The target is a DUF3572 domain-containing protein from Thalassospira.

Target sequence: MNKDAAETLAIRAIAHIAGDEELLQGLIAQTGMGLDDLKAGIGSNEVQCGALEFLLSHEPFLMRFVEDSDYAPEDPARAQIVLSGAPIWQD

Starting minibinder sequence: SDKEKAELLIIVIKQLLKRKEFLAAFIVRLLRRHHRPGSRGILRRVLRWLRRNAPPIYREYLRSAAQ

Computed backbone of the complex, before any changes:
Amino acid sequence: MNKDAAETLAIRAIAHIAGDEELLQGLIAQTGMGLDDLKAGIGSNEVQCGALEFLLSHEPFLMRFVEDSDYAPEDPARAQIVLSGAPIWQD
Amino acid sequence: SDKEKAELLIIVIKQLLKRKEFLAAFIVRLLRRHHRPGSRGILRRVLRWLRRNAPPIYREYLRSAAQ
């Protein structure tokens, strides 16, 4: 998965989260980012990776996202690896 | 608040509009999830912005929502 595709997936994940109060509240609780932080940083890898990590940590939320978006179940994890850039790619 | 959430969604839509592929379908599907009673203020604000800033997507949403 290339970086452009990973960024697109992450932005769609943020849209999915922002459109659901349960998901949005969970993301805010897990990351400490408020709505202003999400709006200001939506194009940054930090916010994008945080949104993906939140979904990957909560399988029911992850499954709702992939069903709604027609991505494969493994695509969010692949996107996070691409966007985070370092720990898994060291080898 | 509904205003802040709508502003976030508008920013997300702007980011998706930068990509030329599949924009309308993704945005329409996103907006359809806001049919729930607790989201109507958000939906109204986003649709107002879409009508002014992305009329083809607005019309596609209306077409998909028609019964």

All structures and outcomes here are computed rather than measured, so every statement about binding is a prediction.

## Variant 1: Arg19Glu and Arg29Ala

The starting binder is the first template, the design against which a variant is compared. With Arg19Glu in its loop and Arg29Ala in helix 2, predicted affinity falls sharply. In the template, Arg19 forms a salt bridge with target Asp4, while Arg29 pairs with target Asp70 and hydrogen-bonds to the backbone of Asp68. The variant cannot be placed reliably on the target. Losing positive charge opposite these acids is a plausible cause, though neither substitution is tested alone.

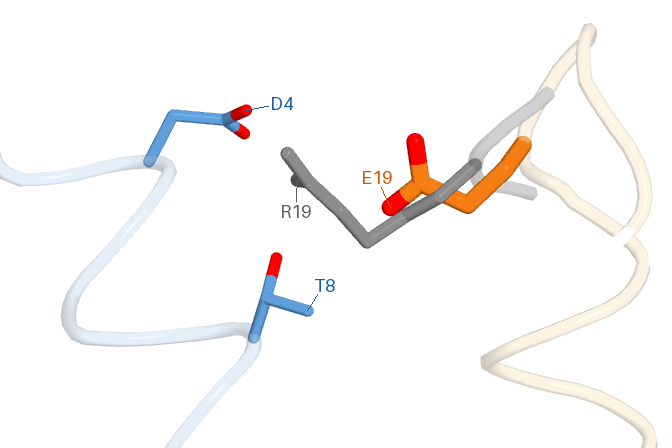
Arg19Glu overlaid on the template's pose, with the old side chain gray, the new one orange, and target Asp4 and Thr8 blue. Throughout, dashed lines are the polar contacts of just the one model drawn; the discussion ignores those that don't recur across predictions.

## Variant 2: Glu4Leu and Arg19Asn

Combining Glu4Leu in helix 1 with Arg19Asn ranks far worse, and again no dependable complex emerges. Leucine removes a negative charge near target Asp36, which should be harmless electrostatically, but neutral asparagine cannot keep the salt bridge to target Asp4. Suspicion falls on the loss of Arg19, which this variant shares with the previous one.

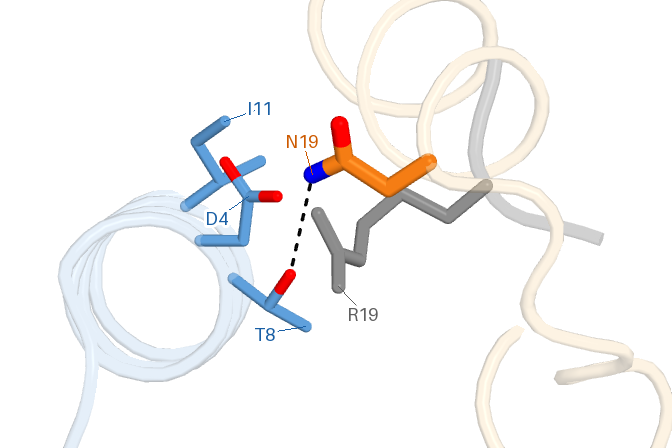
Arg19Asn beside target Asp4, Thr8 and Ile11.

## Variant 3: Lys5Met and Glu7Gln

Lys5Met and Glu7Gln, both in helix 1, are together predicted to be neutral, so the template stays. Methionine gives up a salt bridge to target Glu21 but still rests against Leu24. Glutamine turns the salt bridge with target Lys39 into a hydrogen bond. These charge pairs seem replaceable, perhaps because new contacts, such as binder Leu8 with target Leu24, compensate.

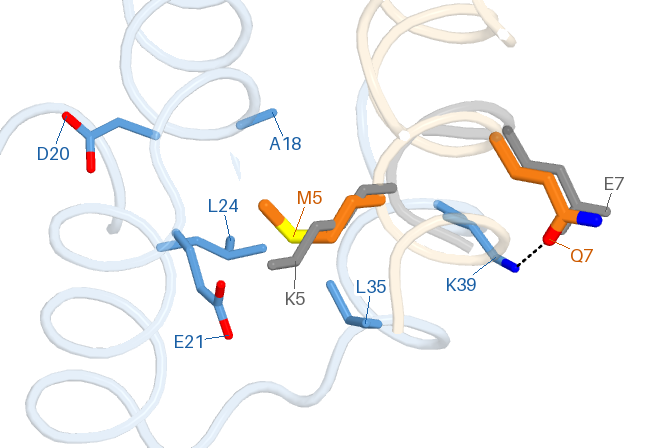
Lys5Met and Glu7Gln near target Glu21, Leu24 and Lys39.

## Variant 4: Lys5Val and Leu23Pro

Pairing Lys5Val with Leu23Pro, at the start of helix 2, is computed to be favorable, and both enter the template. Like methionine, valine keeps the contact with target Leu24 and drops the salt bridge. Position 23 makes no consistent target contact before or after, yet binder Leu16 and Phe22 now meet target Arg12. Proline may settle the turn into helix 2, but its share of the gain cannot be separated from valine's.

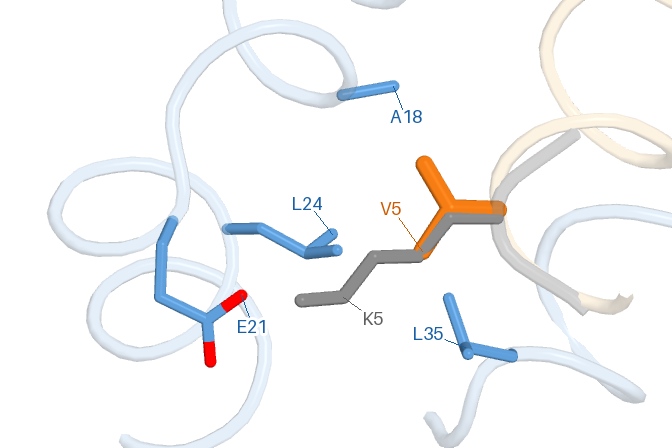
Lys5Val among target Ala18, Glu21, Leu24 and Leu35.

## Variant 5: Phe22Asp

Predicted affinity rises steeply with the loop substitution Phe22Asp, which is carried forward. Phenylalanine lies against target Arg12, whereas aspartate hydrogen-bonds to it through its own backbone. The neighbors join in: binder Glu21 gains a salt bridge with Arg12, and binder Lys20 reaches target Asp4. A small acidic residue probably suits the nearby positive charge and lets the whole loop fit more closely.

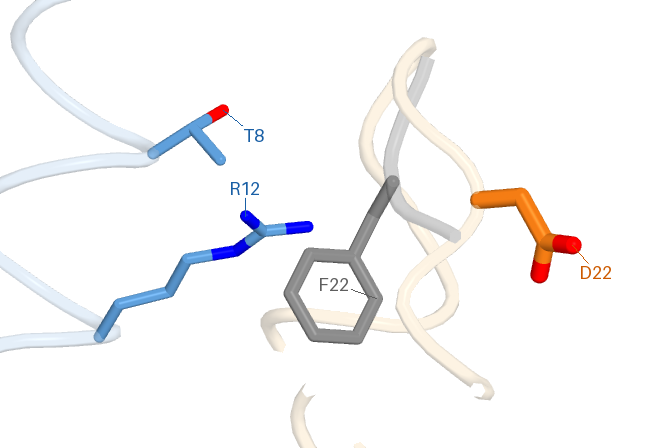
Phe22Asp with target Thr8 and Arg12.

## Variant 6: Glu21Asp and Arg36Lys

Glu21Asp in the loop and Arg36Lys in helix 2 leave predicted affinity about level, and neither is kept. The shorter acid loses its salt bridge to target Arg12. Meanwhile, lysine pairs with target Asp20, where arginine only grazes Gly19. The loss and gain may cancel.

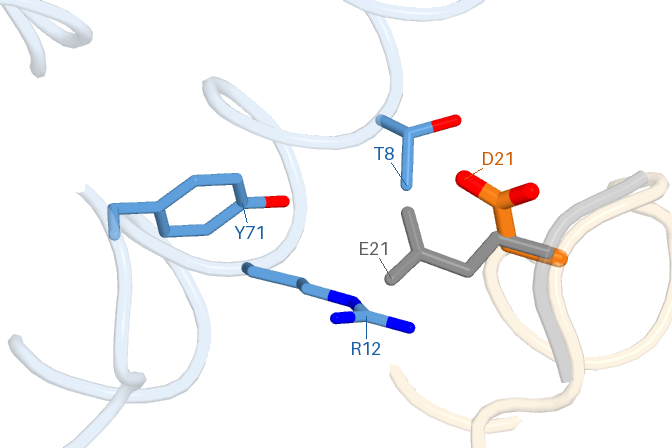
Glu21Asp near target Thr8, Arg12 and Tyr71.

## Variant 7: Leu8Tyr and Ile11Tyr

A helix 1 variant carrying Leu8Tyr and Ile11Tyr underperforms in silico. Binder Leu8 nestles among target Ala18, Leu38 and Lys39, and tyrosine extends that reach to Ile14 and Leu35. Position 11 stays against target Lys39 and Ile42. However, binder Glu7 loses its salt bridge, and binder Val12 and Gln15 part from target Ile11. The bulky rings may gain their contacts at the expense of the rest of the helix.

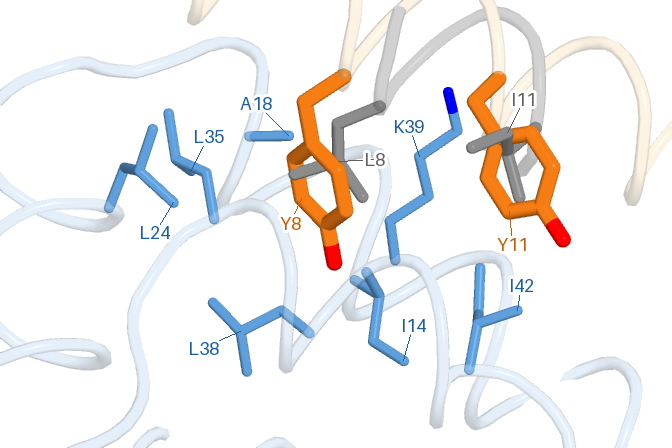
Leu8Tyr and Ile11Tyr against target Ile14, Ala18, Leu35, Leu38, Lys39 and Ile42.

## Variant 8: Leu8Ala

On its own, Leu8Ala is predicted to be deleterious. Alanine still touches target Lys39 but falls short of Ala18 and Leu38, and binder Ile11 loses contact with target Ile42. A methyl group likely leaves this hydrophobic patch underfilled.

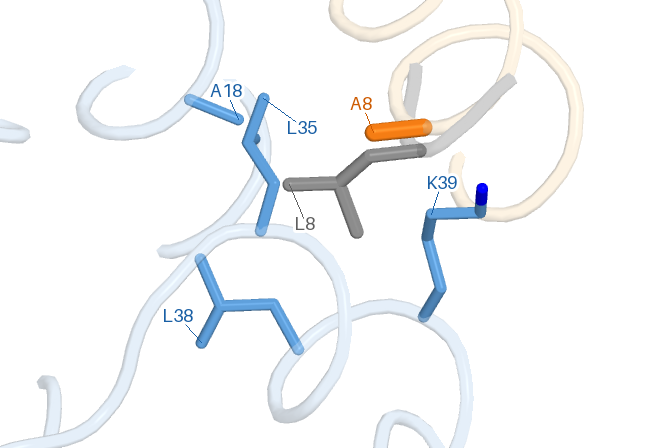
Leu8Ala facing target Ala18, Leu35, Leu38 and Lys39.

## Variant 9: Glu21Asp and Asp22Glu

Swapping the loop's acids through Glu21Asp and Asp22Glu ranks worse. Asp21 manages a salt bridge with target Arg12, but Glu22 only brushes that arginine, and the backbone hydrogen bond disappears. Binder Lys20 also leaves target Asp4. Since net charge is unchanged, side-chain length and loop geometry appear to matter.

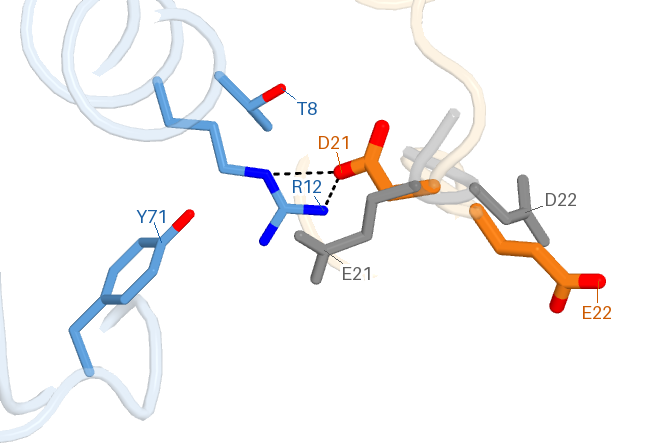
Glu21Asp and Asp22Glu alongside target Thr8, Arg12 and Tyr71.

## Variant 10: Pro37Leu

Pro37Leu, late in helix 2, outperforms the template in silico and is adopted. Proline has no stable contact with the target, while leucine sits against target Gly19. Next door, binder Arg36 meets target Asp20 and forms a main-chain hydrogen bond with target Glu21, although it also nears the like charge of Arg64. Leucine may both regularize the helix and cover the surface that glycine leaves exposed.

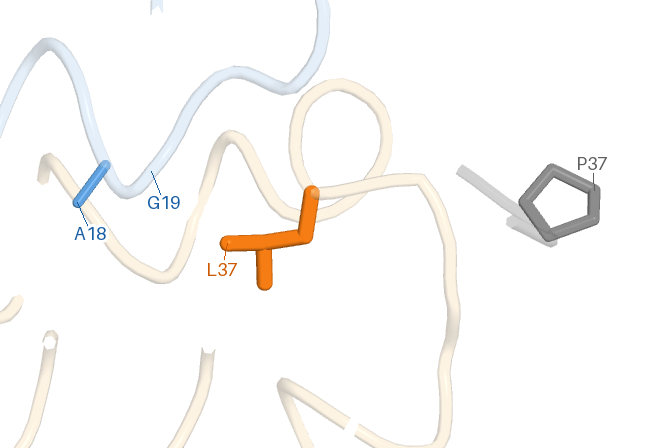
Pro37Leu near target Ala18 and Gly19, with the previous binder overlaid on the new pose.

## Variant 11: Glu4Tyr and His34Ile

With Glu4Tyr in helix 1 and His34Ile in helix 2, predicted affinity rises, making this the new template. Tyrosine only skims target Leu35 and Lys39, but it removes the negative charge near Asp36. Isoleucine leans on target Gly19, where histidine has no lasting contact, and binder Leu9 now touches target Ala15 and Gly19. Reduced repulsion, better nonpolar packing or both could be responsible.

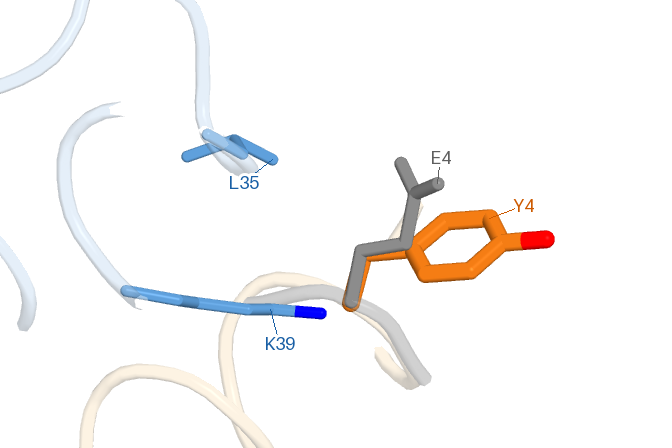
Glu4Tyr beside target Leu35 and Lys39.

## Variant 12: Val5Ile and Leu8Tyr

The combination of Val5Ile and Leu8Tyr is computed to be unfavorable. Isoleucine preserves the contact with target Leu24. Tyrosine again reaches target Ile14 and Leu35, adding a hydrogen bond to the backbone of Leu38, while binder Arg29 loses its bond to the backbone of target Asp68. These contacts do not clearly explain the decline, but both variants with Tyr8 rank worse, suggesting that leucine fits better.

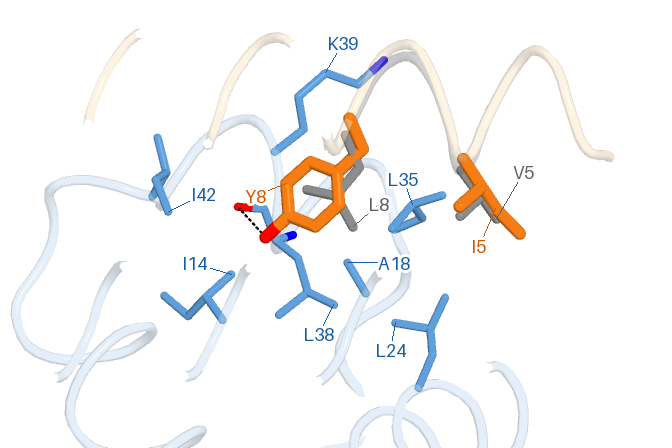
Val5Ile and Leu8Tyr among target Ile14, Ala18, Leu24, Leu35 and Leu38.

## Variant 13: Leu8Lys and Leu16Lys

Leu8Lys and Leu16Lys, both in helix 1, are together predicted to be strongly deleterious. In the template, Leu8 fills the patch by target Ala18 and Leu38, and Leu16 lies against target Ile11 and Arg12. The variant has no trustworthy bound arrangement. The lysines would presumably bury charge on a nonpolar surface, close to the target's already positive Lys39 and Arg12.

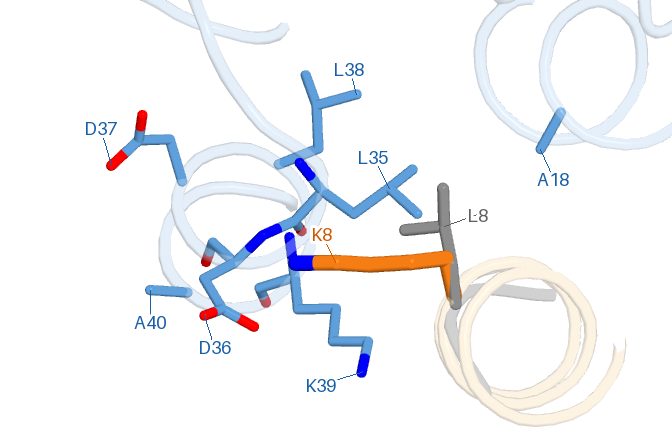
Leu8Lys overlaid on the template's pose, near target Ala18, Leu35, Leu38 and Lys39.

## Variant 14: Asp22Ile and Arg36Tyr

Asp22Ile together with Arg36Tyr ranks far worse. Isoleucine replaces the backbone hydrogen bond to target Arg12 with simple packing, much like the original phenylalanine. Position 36 loses only a glancing contact with target Asp68. Given the earlier variants at position 22, losing aspartate is the likelier cause, though tyrosine may contribute.

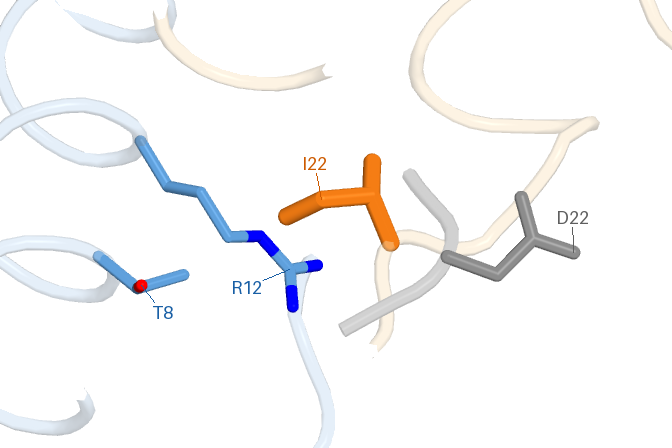
Asp22Ile next to target Thr8 and Arg12.

## Variant 15: Leu30Val

Leu30Val, in the middle of helix 2, is predicted to be neutral and is not retained. Leucine rests on target Ala15, whereas the shorter valine scarcely reaches Ala15 or His16. Binder Phe26 exchanges target Ala15 for Phe65, which may offset the looser fit.

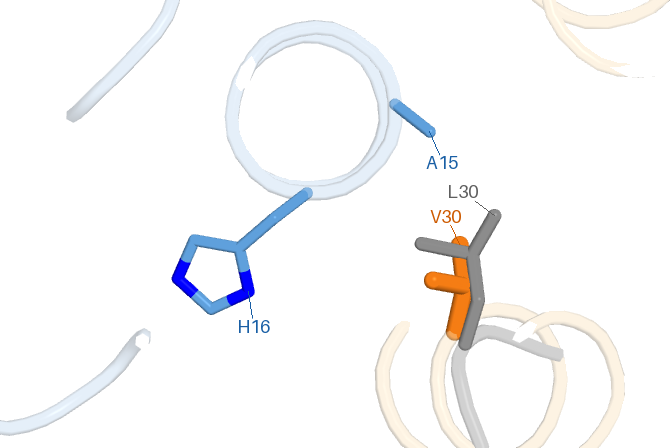
Leu30Val opposite target Ala15 and His16.

## Variant 16: Arg40Pro

Arg40Pro in helix 3 ranks about the same as the template, which stays unchanged. Neither residue engages the target consistently, which probably accounts for the indifference. Elsewhere, binder Arg36 gains a salt bridge to target Asp68, and binder Val5 slips off target Leu24.

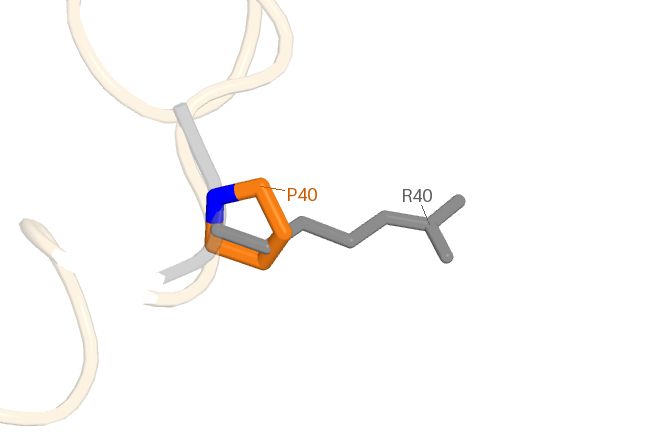
Arg40Pro, with no target residue close enough to draw.

## What the predictions favor

The best design overall is variant 11, which ranks far better than the start in silico. It carries Glu4Tyr, Lys5Val, Phe22Asp, Leu23Pro, His34Ile and Pro37Leu.

Final sequence: SDKYVAELLIIVIKQLLKRKEDPAAFIVRLLRRIHRLGSRGILRRVLRWLRRNAPPIYREYLRSAAQ

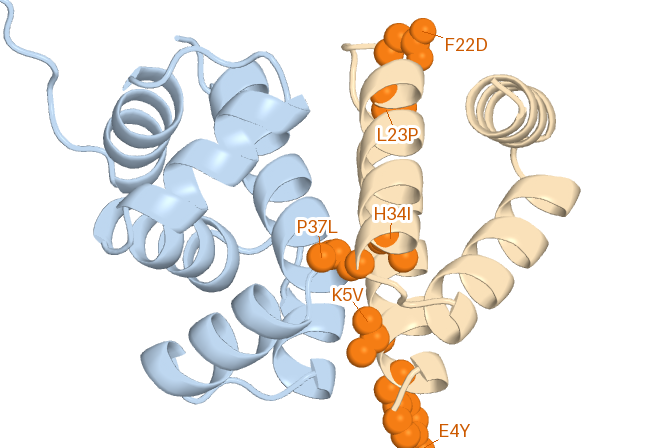
The final complex, with the target pale blue, the binder pale orange, and side chains that differ from the start as orange spheres.

The predictions favor a nonpolar face on helix 1, where binder Val5, Leu8, Leu9, Val12 and Leu16 cover target Ile11, Ala15, Ala18, Leu24, Leu38 and Ile42. Position 8 does best with leucine, as variants with alanine, tyrosine or lysine all rank lower. On helix 2, Phe26 and Leu30 extend this face, and aliphatic residues near target Gly19 and Asp20 look useful, with direct evidence for Leu37 and only paired evidence for Ile34.

Around that core, the models favor complementary charge: binder Arg19 toward target Asp4 and Glu7, binder Arg29 and Arg33 toward target Asp70 and Asp68, and binder Glu21 followed by the short Asp22 at target Arg12. They argue against removing Arg19, placing a hydrophobic residue at position 22, swapping the loop's acids, or putting lysines into the nonpolar core.